The target is an iron chaperone from Lactobacillaceae, or possibly one domain of that protein. The site is a surface of strands and loops, rich in tyrosines and bordered by the start of a helix.

Target sequence: MKKNIEINNYINNLEEVSDQELAKHVRKIFFDNLPDDCEEKISYQMPGYYLNGPVIYFAIAAKHVGIYPTPAGVEAAVDQGLLDGYKYSKGAIQIPKNDPQFDSLIVKIIKLRVAQKIEE

Starting design, a 64-residue minibinder: SIEELKEEALEIIIVAYIEADERGASERVKERIMEFRRRMKRAKSVREIRRVLESFERYLRRLR

Predicted structure:
């Protein structure tokens, strides 16, 4: 997947250095787990990832990382019991910045969403 | 708190944008949703937050 400089700009505009490092970390998880033909771009002023339509987005918030795998992605994660103890809504999942399962949960959400997109 | 309510409201707008994008909404529709995001960010009271949300929900209903 080709890196998009617009996401570099998003990261560099985060006020806290710790948030910049966190955004780089999440971006690497996305790069390592999304198909190579995904397109990385800014959408809604946040990093978005596309493969024949939206796959997943992320944004750095004050107390959490927002993961936006579309409503279908949230529904699948709920069905697999992945979100017990996490705050979520129709199309949004909140992962606390210091969550002990931070990386593994994000990887599982990405894999669910990719599986949905391949079966379309 | 006002900050928590605004954060929840902004998330509703984010999800609506993503749904519109998934359905292939026009750039005009996506730009209108971004206008609601900007209005929400400027809101300074519970009353203002609720007013923007009500206006946004009316807009979404017209997008059939």
């Amino acid at each position: 997947m080709k890196k998009n400089i617009e996401i570099n700009n998003y990261i560099n505009n985060l006020e806290e250095v710790s948030d910049q490092e966190l955004a780089k970390h999440v971006r690497k998880i996305f790069f390592d787990n999304l198909p190579d033909d995904c397109e990385e771009k800014i959408s809604y002023q946040m990093p978005g990832y596309y493969l024949n339509g939206p796959v997943i987005y992320f944004a750095i918030a004050a107390k959490h990382v927002g993961i936006y795998p579309t409503p279908a992605g949230v529904e699948a994660a709920v069905d697999q019991g992945l979100l017990d103890g996490y705050k979520y809504s129709k199309g949004a999942i909140q992962i606390p910045k210091n969550d002990p399962q931070f990386d593994s949960l994000i990887v599982k959400i990405i894999k669910l969403r990719v599986a949905q997109k391949i079966e379309e | 708190s006002i900050e928590e309510l605004k954060e929840e409201a902004l998330e509703i707008i984010i999800v609506a944008y993503i749904e519109a994008d998934e359905r292939g909404a026009s750039e005009r529709v996506k730009e209108r949703i971004m206008e609601f995001r900007r209005r929400m960010k400027r809101a300074k009271s519970v009353r203002e937050i609720r007013r923007v949300l009500e206006s946004f929900e009316r807009y979404l209903r017209r997008l059939r």

The binder's first helix supplies most of the initial interface, lying across the target's Tyr44, Met46, Tyr57 and Tyr68, while its second helix reaches the loop containing target Tyr44 and Gln45. All structures and outcomes here are computed from models of the interface, and none is measured. Each step makes substitutions in the template, meaning the best design so far, and is compared with it.

## Step 1: Positions 17 and 18

Tyr17→Phe with Ile18→Glu ranks far worse than the starting design. In the template, binder Tyr17 rests against target Tyr44, and binder Ile18 sits among the target's Tyr57, Tyr68 and Thr70. The variant cannot be placed reliably on the target, so its contacts are unknown. Burying a carboxylate among aromatic rings is a plausible cost, although the loss of the hydroxyl at position 17 is not tested separately.

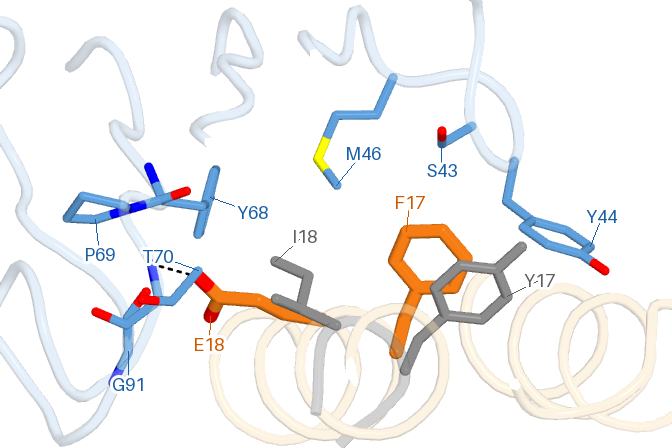
Ile18→Glu and Tyr17→Phe near target Tyr44, Tyr68 and Thr70, with old side chains in gray, new ones in orange and target residues in blue. In every panel, a dashed line is a polar contact in that particular model; the text goes by what most predictions agree on, which may be fewer bonds.

## Step 2: Positions 22 and 37

Together, Glu22→Trp and Arg37→His are predicted to destabilize the complex. Binder Glu22, on the first helix, touches target Pro54 and forms a salt bridge with target Arg113. Tryptophan gives up that bridge but spreads over the target's Pro54, Thr70 and Pro71.

On the second helix, binder Arg37 lies against target Tyr44 and hydrogen-bonds to target Gln45, whereas the shorter histidine makes no lasting contact. Binder Ile13 and Ile14 also leave Tyr44, so a looser hold on this loop may contribute.

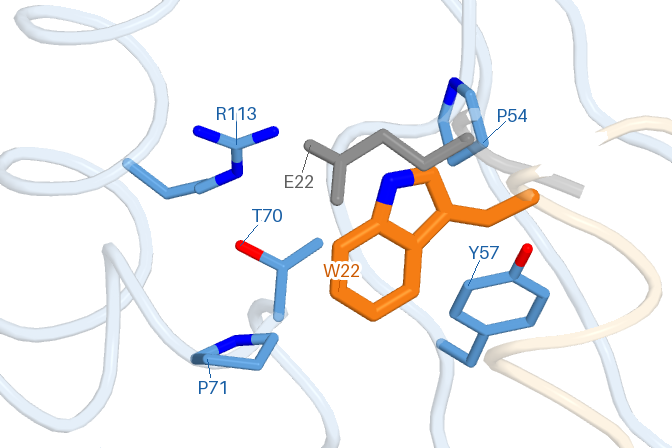
Glu22→Trp beside target Pro54, Thr70, Pro71 and Arg113.

## Step 3: Positions 21 and 22

The pair Asp21→Glu and Glu22→Arg ranks worse. Binder Glu21 keeps the aspartate's hydrogen bonds to target Tyr50 and Tyr57. Binder Arg22, however, only grazes target Pro54 and cannot pair with the like-charged target Arg113. The salt bridge from binder Glu19 to target Lys90 disappears too. The contacts suggest that the charge reversal is the more costly change.

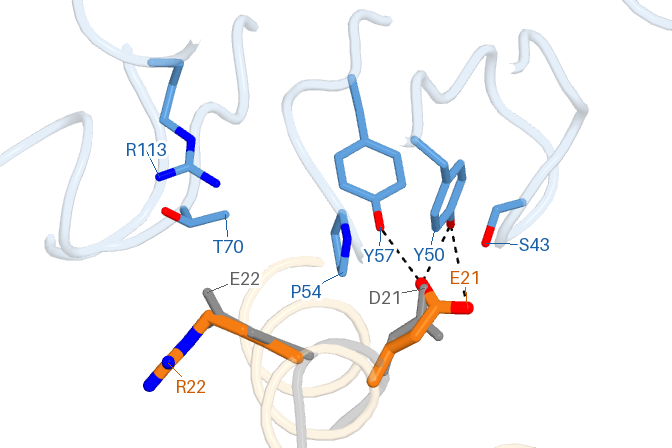
Asp21→Glu and Glu22→Arg near target Tyr50, Pro54, Tyr57 and Arg113.

## Step 4: Positions 22 and 37 again

With Glu22→Gly and Arg37→Tyr, the design ranks far worse, and the prediction yields no dependable binding arrangement. Glycine removes the side chain that reached target Pro54 and Arg113, and it tends to weaken helices. Tyrosine puts a rigid ring where a flexible arginine met target Tyr44 and Gln45. Either could be responsible.

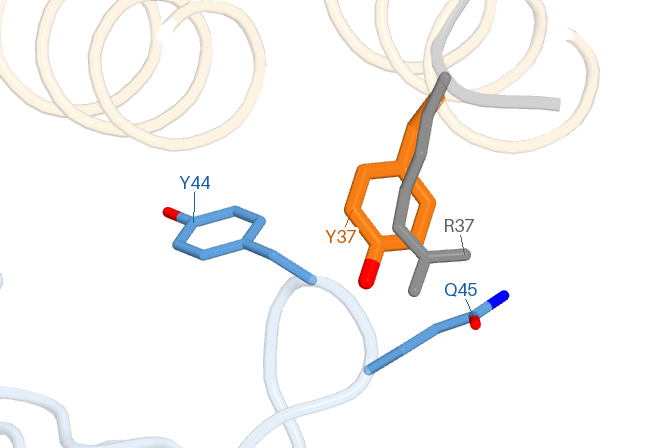
Arg37→Tyr next to target Tyr44 and Gln45.

## Step 5: Positions 17 and 18 again

Tyr17→His and Ile18→Leu are predicted to destabilize the complex severely. Again there is no trustworthy placement to inspect. Histidine offers target Tyr44 a smaller, more polar ring. Leucine is hydrophobic like isoleucine but branches farther from the backbone, so it may fit differently among target Tyr57, Tyr68 and Thr70. The two effects cannot be separated.

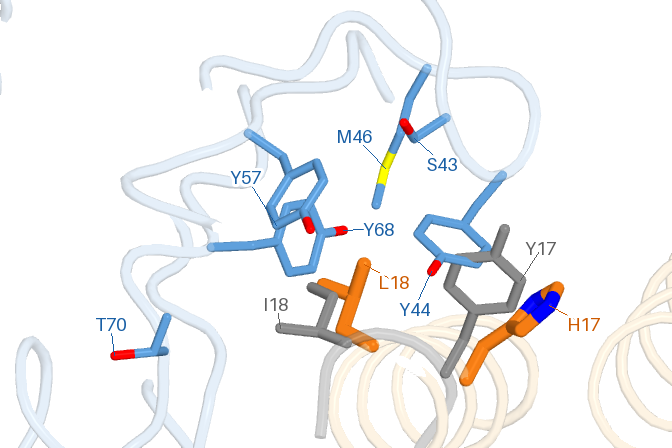
Ile18→Leu and Tyr17→His among target Tyr44, Tyr57, Tyr68 and Thr70.

## Step 6: Positions 3 and 15

Glu3→Gln combined with Val15→Thr ranks better, and both substitutions enter the template. Binder position 3, near the start of the first helix, has no persistent target contact before or after. Binder Val15 touches target Gly91, and threonine keeps that contact while adding target Lys90.

Threonine has nearly the shape of valine but carries a hydroxyl, which may suit this polar loop. Nearby, binder Glu11 gains a hydrogen bond to target Ser89. The improvement belongs to the pair, since neither is tried alone.

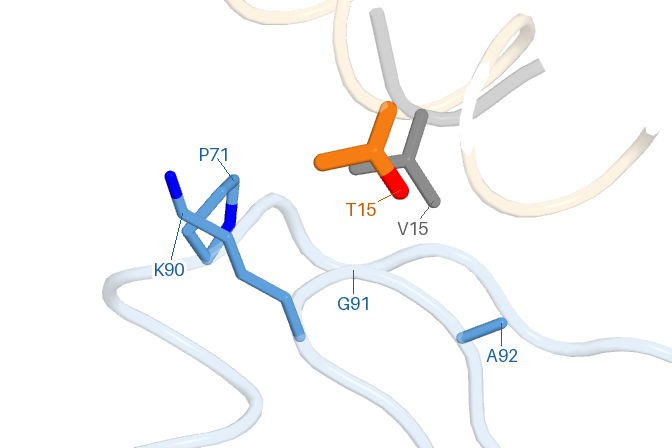
Val15→Thr beside target Lys90, Gly91 and Ala92.

## Step 7: Positions 14 and 17

Introducing Ile14→His and Tyr17→Thr gives a design that ranks far worse, with an uncertain position on the target. In the template, binder Ile14 nestles against target Tyr44, Met46 and Tyr68, while binder Tyr17 contacts Tyr44 and hydrogen-bonds to target Ser43. A polar ring at 14 and a short side chain at 17 probably cover this largely hydrophobic patch poorly.

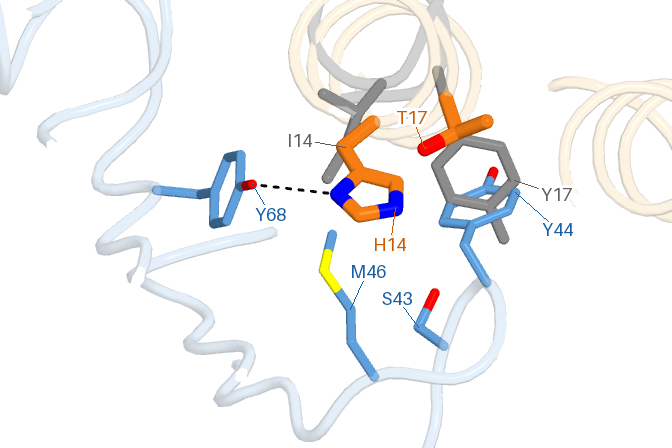
Ile14→His and Tyr17→Thr near target Ser43, Tyr44, Met46 and Tyr68.

## Step 8: Positions 17 and 22

Tyr17→Glu plus Glu22→Ala is predicted to destabilize the complex. Binder Glu17 still lies against target Tyr44 but lacks the tyrosine's hydrogen bond to target Ser43. Binder Ala22 keeps target Pro54 while losing target Thr70 and the Arg113 salt bridge. New contacts appear elsewhere, including binder Thr15 with target Pro71, but apparently do not make up for the losses.

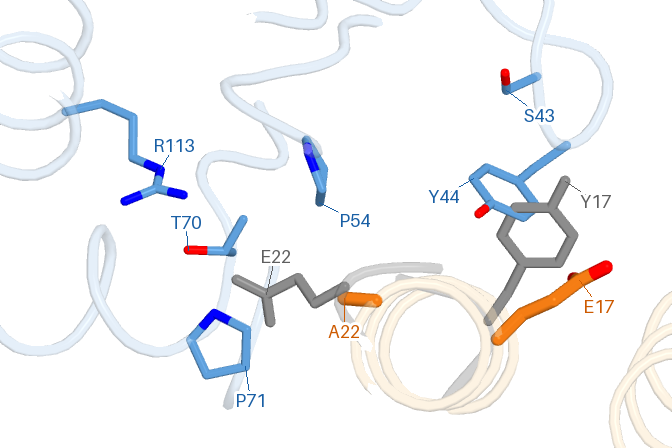
Glu22→Ala and Tyr17→Glu with target Ser43, Tyr44, Pro54, Thr70 and Arg113.

## Step 9: Position 11

On its own, Glu11→Gly ranks far worse. Binder Glu11 hydrogen-bonds to target Ser89 and Gln94 and lies against target Ala92, while glycine retains only a faint contact with Ala92. Farther along the helix, binder Asp21 loses contacts with target Tyr50, Pro54 and Tyr57.

This suggests that the glutamate helps seat the whole helix, although glycine's flexibility may add to the penalty.

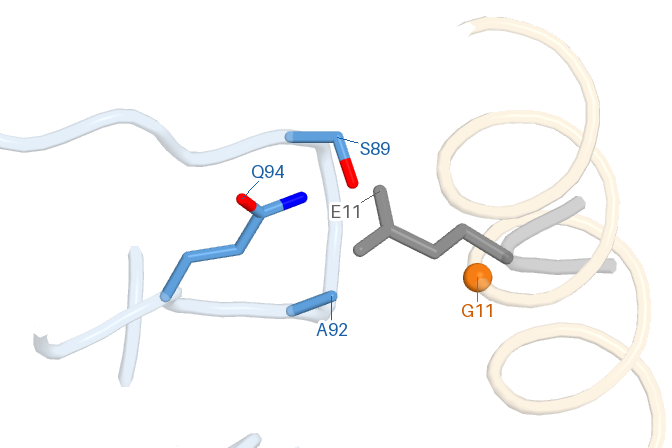
Glu11→Gly facing target Ser89, Ala92 and Gln94.

## Step 10: Positions 21 and 22 again

The design carrying Asp21→Glu and Glu22→Ala ranks worse. Binder Glu21 keeps the hydrogen bonds to target Tyr50 and Tyr57 and adds one to target Ser43, though it leaves target Pro54. As in step 8, binder Ala22 touches Pro54 but reaches neither target Thr70 nor Arg113. That shared pattern hints that alanine is too small here.

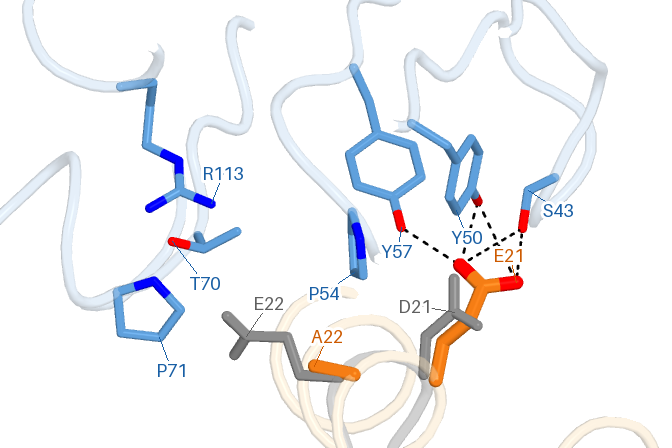
Asp21→Glu and Glu22→Ala near target Ser43, Tyr50, Pro54, Tyr57 and Arg113.

## Step 11: Positions 17 and 22 again

Tyr17→Leu and Glu22→Ile are predicted to stabilize the complex greatly, and both are carried forward. Binder Leu17 stays against target Tyr44 without the hydrogen bond to target Ser43. Binder Ile22 covers target Pro54 and Thr70 without the Arg113 salt bridge. Meanwhile, binder Asp21 gains a hydrogen bond to Tyr44, and binder Ile13 and Ile14 lose contact with that ring.

Step 8 loses the same polar interactions at these positions and ranks worse, so the replacement side chains matter. Medium-sized hydrophobic groups probably fit the tyrosine and proline rings better, though their individual contributions are unknown.

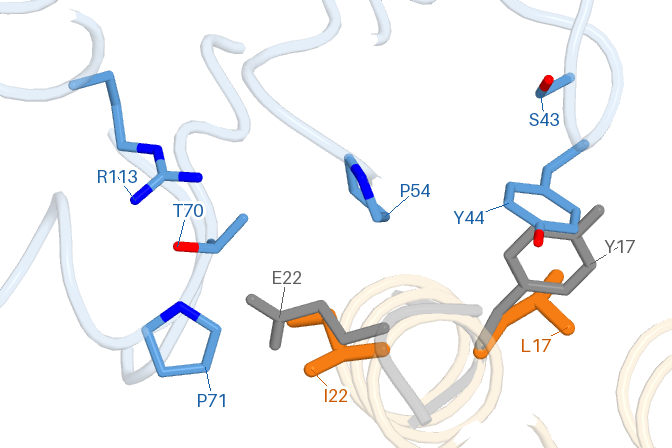
Glu22→Ile and Tyr17→Leu beside target Tyr44, Pro54, Thr70 and Arg113.

## Step 12: Positions 14 and 21

Ile14→Met with Asp21→Leu ranks far worse. Binder Met14 retains the isoleucine's contacts with target Met46 and Tyr68. Binder Leu21 lies against target Tyr44 and Tyr57 but cannot reproduce the aspartate's hydrogen bonds to target Tyr44 and Tyr50. Binder Glu11 also shifts from target Ser89 and Gln94 to His64 and Tyr68.

Tyrosine offers both a nonpolar face and a hydroxyl. Position 21 appears to need a hydrogen-bonding side chain, though methionine may share the blame.

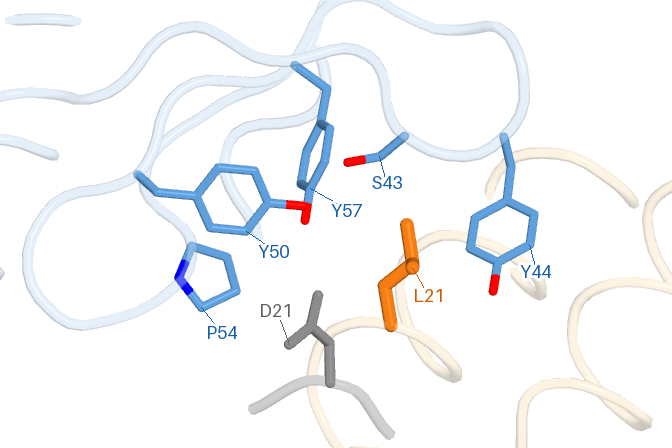
Asp21→Leu among target Tyr44, Tyr50, Pro54 and Tyr57.

## Step 13: Positions 17 and 19

A large destabilization is predicted for Leu17→Asp with Glu19→Ser. The model settles on no reliable arrangement. Aspartate puts a short, charged group where leucine met target Tyr44. Serine removes the glutamate that touched target Pro71 and formed a salt bridge with target Lys90, so both changes could plausibly hurt.

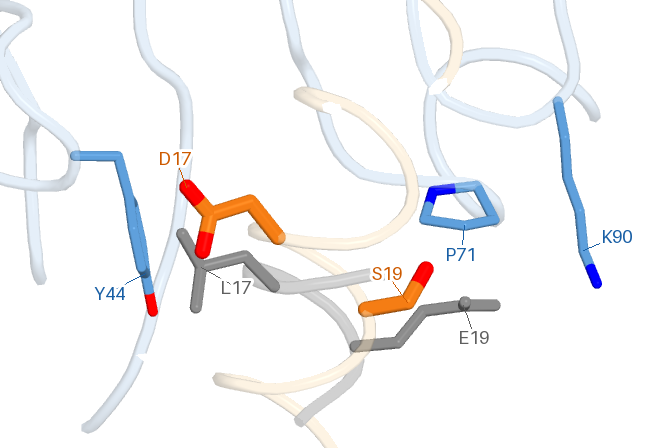
Glu19→Ser and Leu17→Asp near target Tyr44, Pro71 and Lys90.

## Step 14: Positions 8 and 19

Glu8→Leu and Glu19→Asp together rank far worse. Binder Glu8 forms a salt bridge with target Lys87, whereas leucine merely brushes target Ser89. Binder Asp19 keeps both the Pro71 contact and the Lys90 salt bridge. The lost charge pair is the visible change, but it may not explain so large a drop, and aspartate's shorter reach and weaker helix preference could also matter.

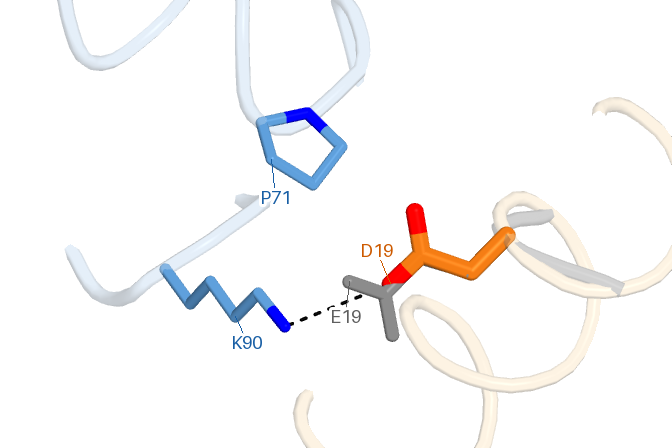
Glu19→Asp beside target Pro71 and Lys90.

## Step 15: Position 37

The single substitution Arg37→Lys ranks better and joins the template. Binder Lys37 keeps the arginine's hydrogen bond to the backbone of target Tyr44, although both it and binder Lys41 lose their bonds to target Gln45. On the first helix, binder Glu7 gains contacts with target Ala62 and His64, and binder Asp21 settles against target Tyr50. The local contacts do not explain the gain, but the slimmer lysine may let the binder sit more comfortably overall.

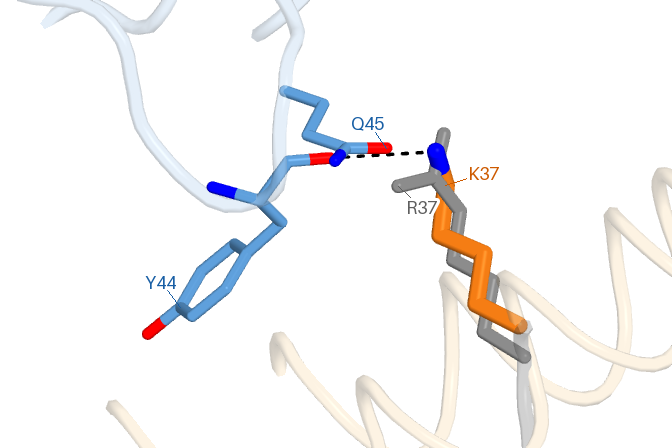
Arg37→Lys next to target Tyr44 and Gln45.

## Step 16: Position 21

Asp21→Glu alone leaves the ranking essentially unchanged, so the template keeps aspartate. Binder Glu21 preserves the hydrogen bonds to target Tyr44 and Tyr50 and adds one to target Tyr57, while binder Glu7 leaves target His64 and binder Lys30 leaves Tyr44. Either acid seems acceptable. This supports position 22 as the source of the penalties in steps 3 and 10, although those use earlier templates.

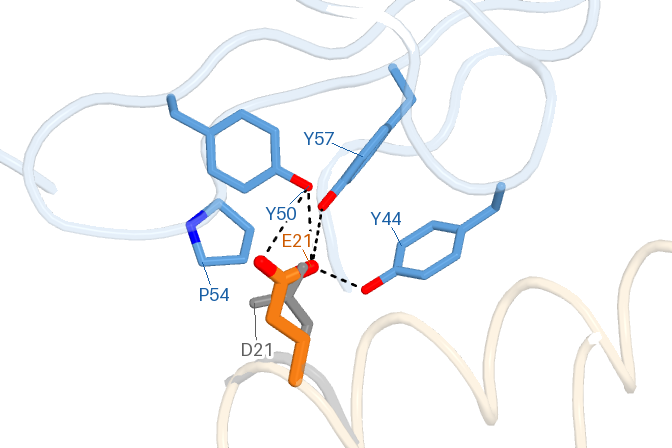
Asp21→Glu among target Tyr44, Tyr50, Pro54 and Tyr57.

## The final design

The best design is the template from step 15, carrying Glu3→Gln, Val15→Thr, Tyr17→Leu, Glu22→Ile and Arg37→Lys. It ranks far better than the start, and its interface is predicted with confidence.

Final sequence: SIQELKEEALEIIITALIEADIRGASERVKERIMEFKRRMKRAKSVREIRRVLESFERYLRRLR

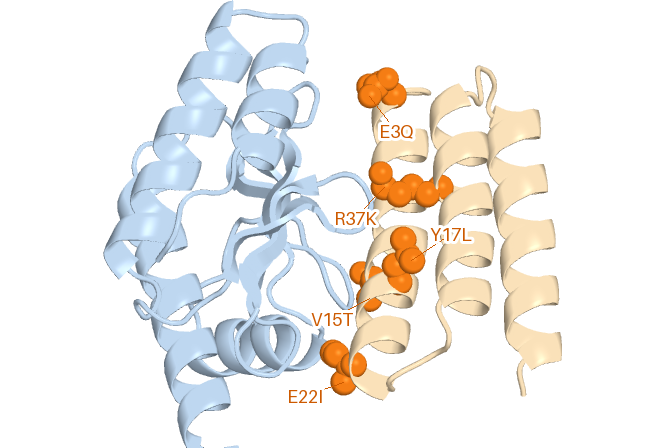
The final complex, with the target in pale blue, the binder in pale orange and side chains that differ from the start as orange spheres.

## What this target wants

The predictions favor a hydrophobic strip along the binder's first helix: Ile14 against target Met46 and Tyr68, Leu17 against Tyr44, Ile18 among Tyr57, Tyr68 and Thr70, and Ile22 over Pro54 and Thr70.

Around that strip they favor well-placed polar groups. Binder Glu11 bonds to target Ser89 and Gln94, and an acid at binder position 21 bonds to Tyr44 and Tyr50. Binder Thr15 and Glu19 meet target Lys90, and binder Glu8 is worth keeping near Lys87. On the second helix, lysine is preferred to arginine at position 37, where it reaches the target's Tyr44 backbone.

The modelled results argue against glycine at binder positions 11 and 22, charged or small polar residues in the hydrophobic strip, alanine at 22, leucine at 21 and rings at 37. Only the effects of Glu11→Gly, Arg37→Lys and Asp21→Glu are isolated, so the other preferences are inferences from paired substitutions.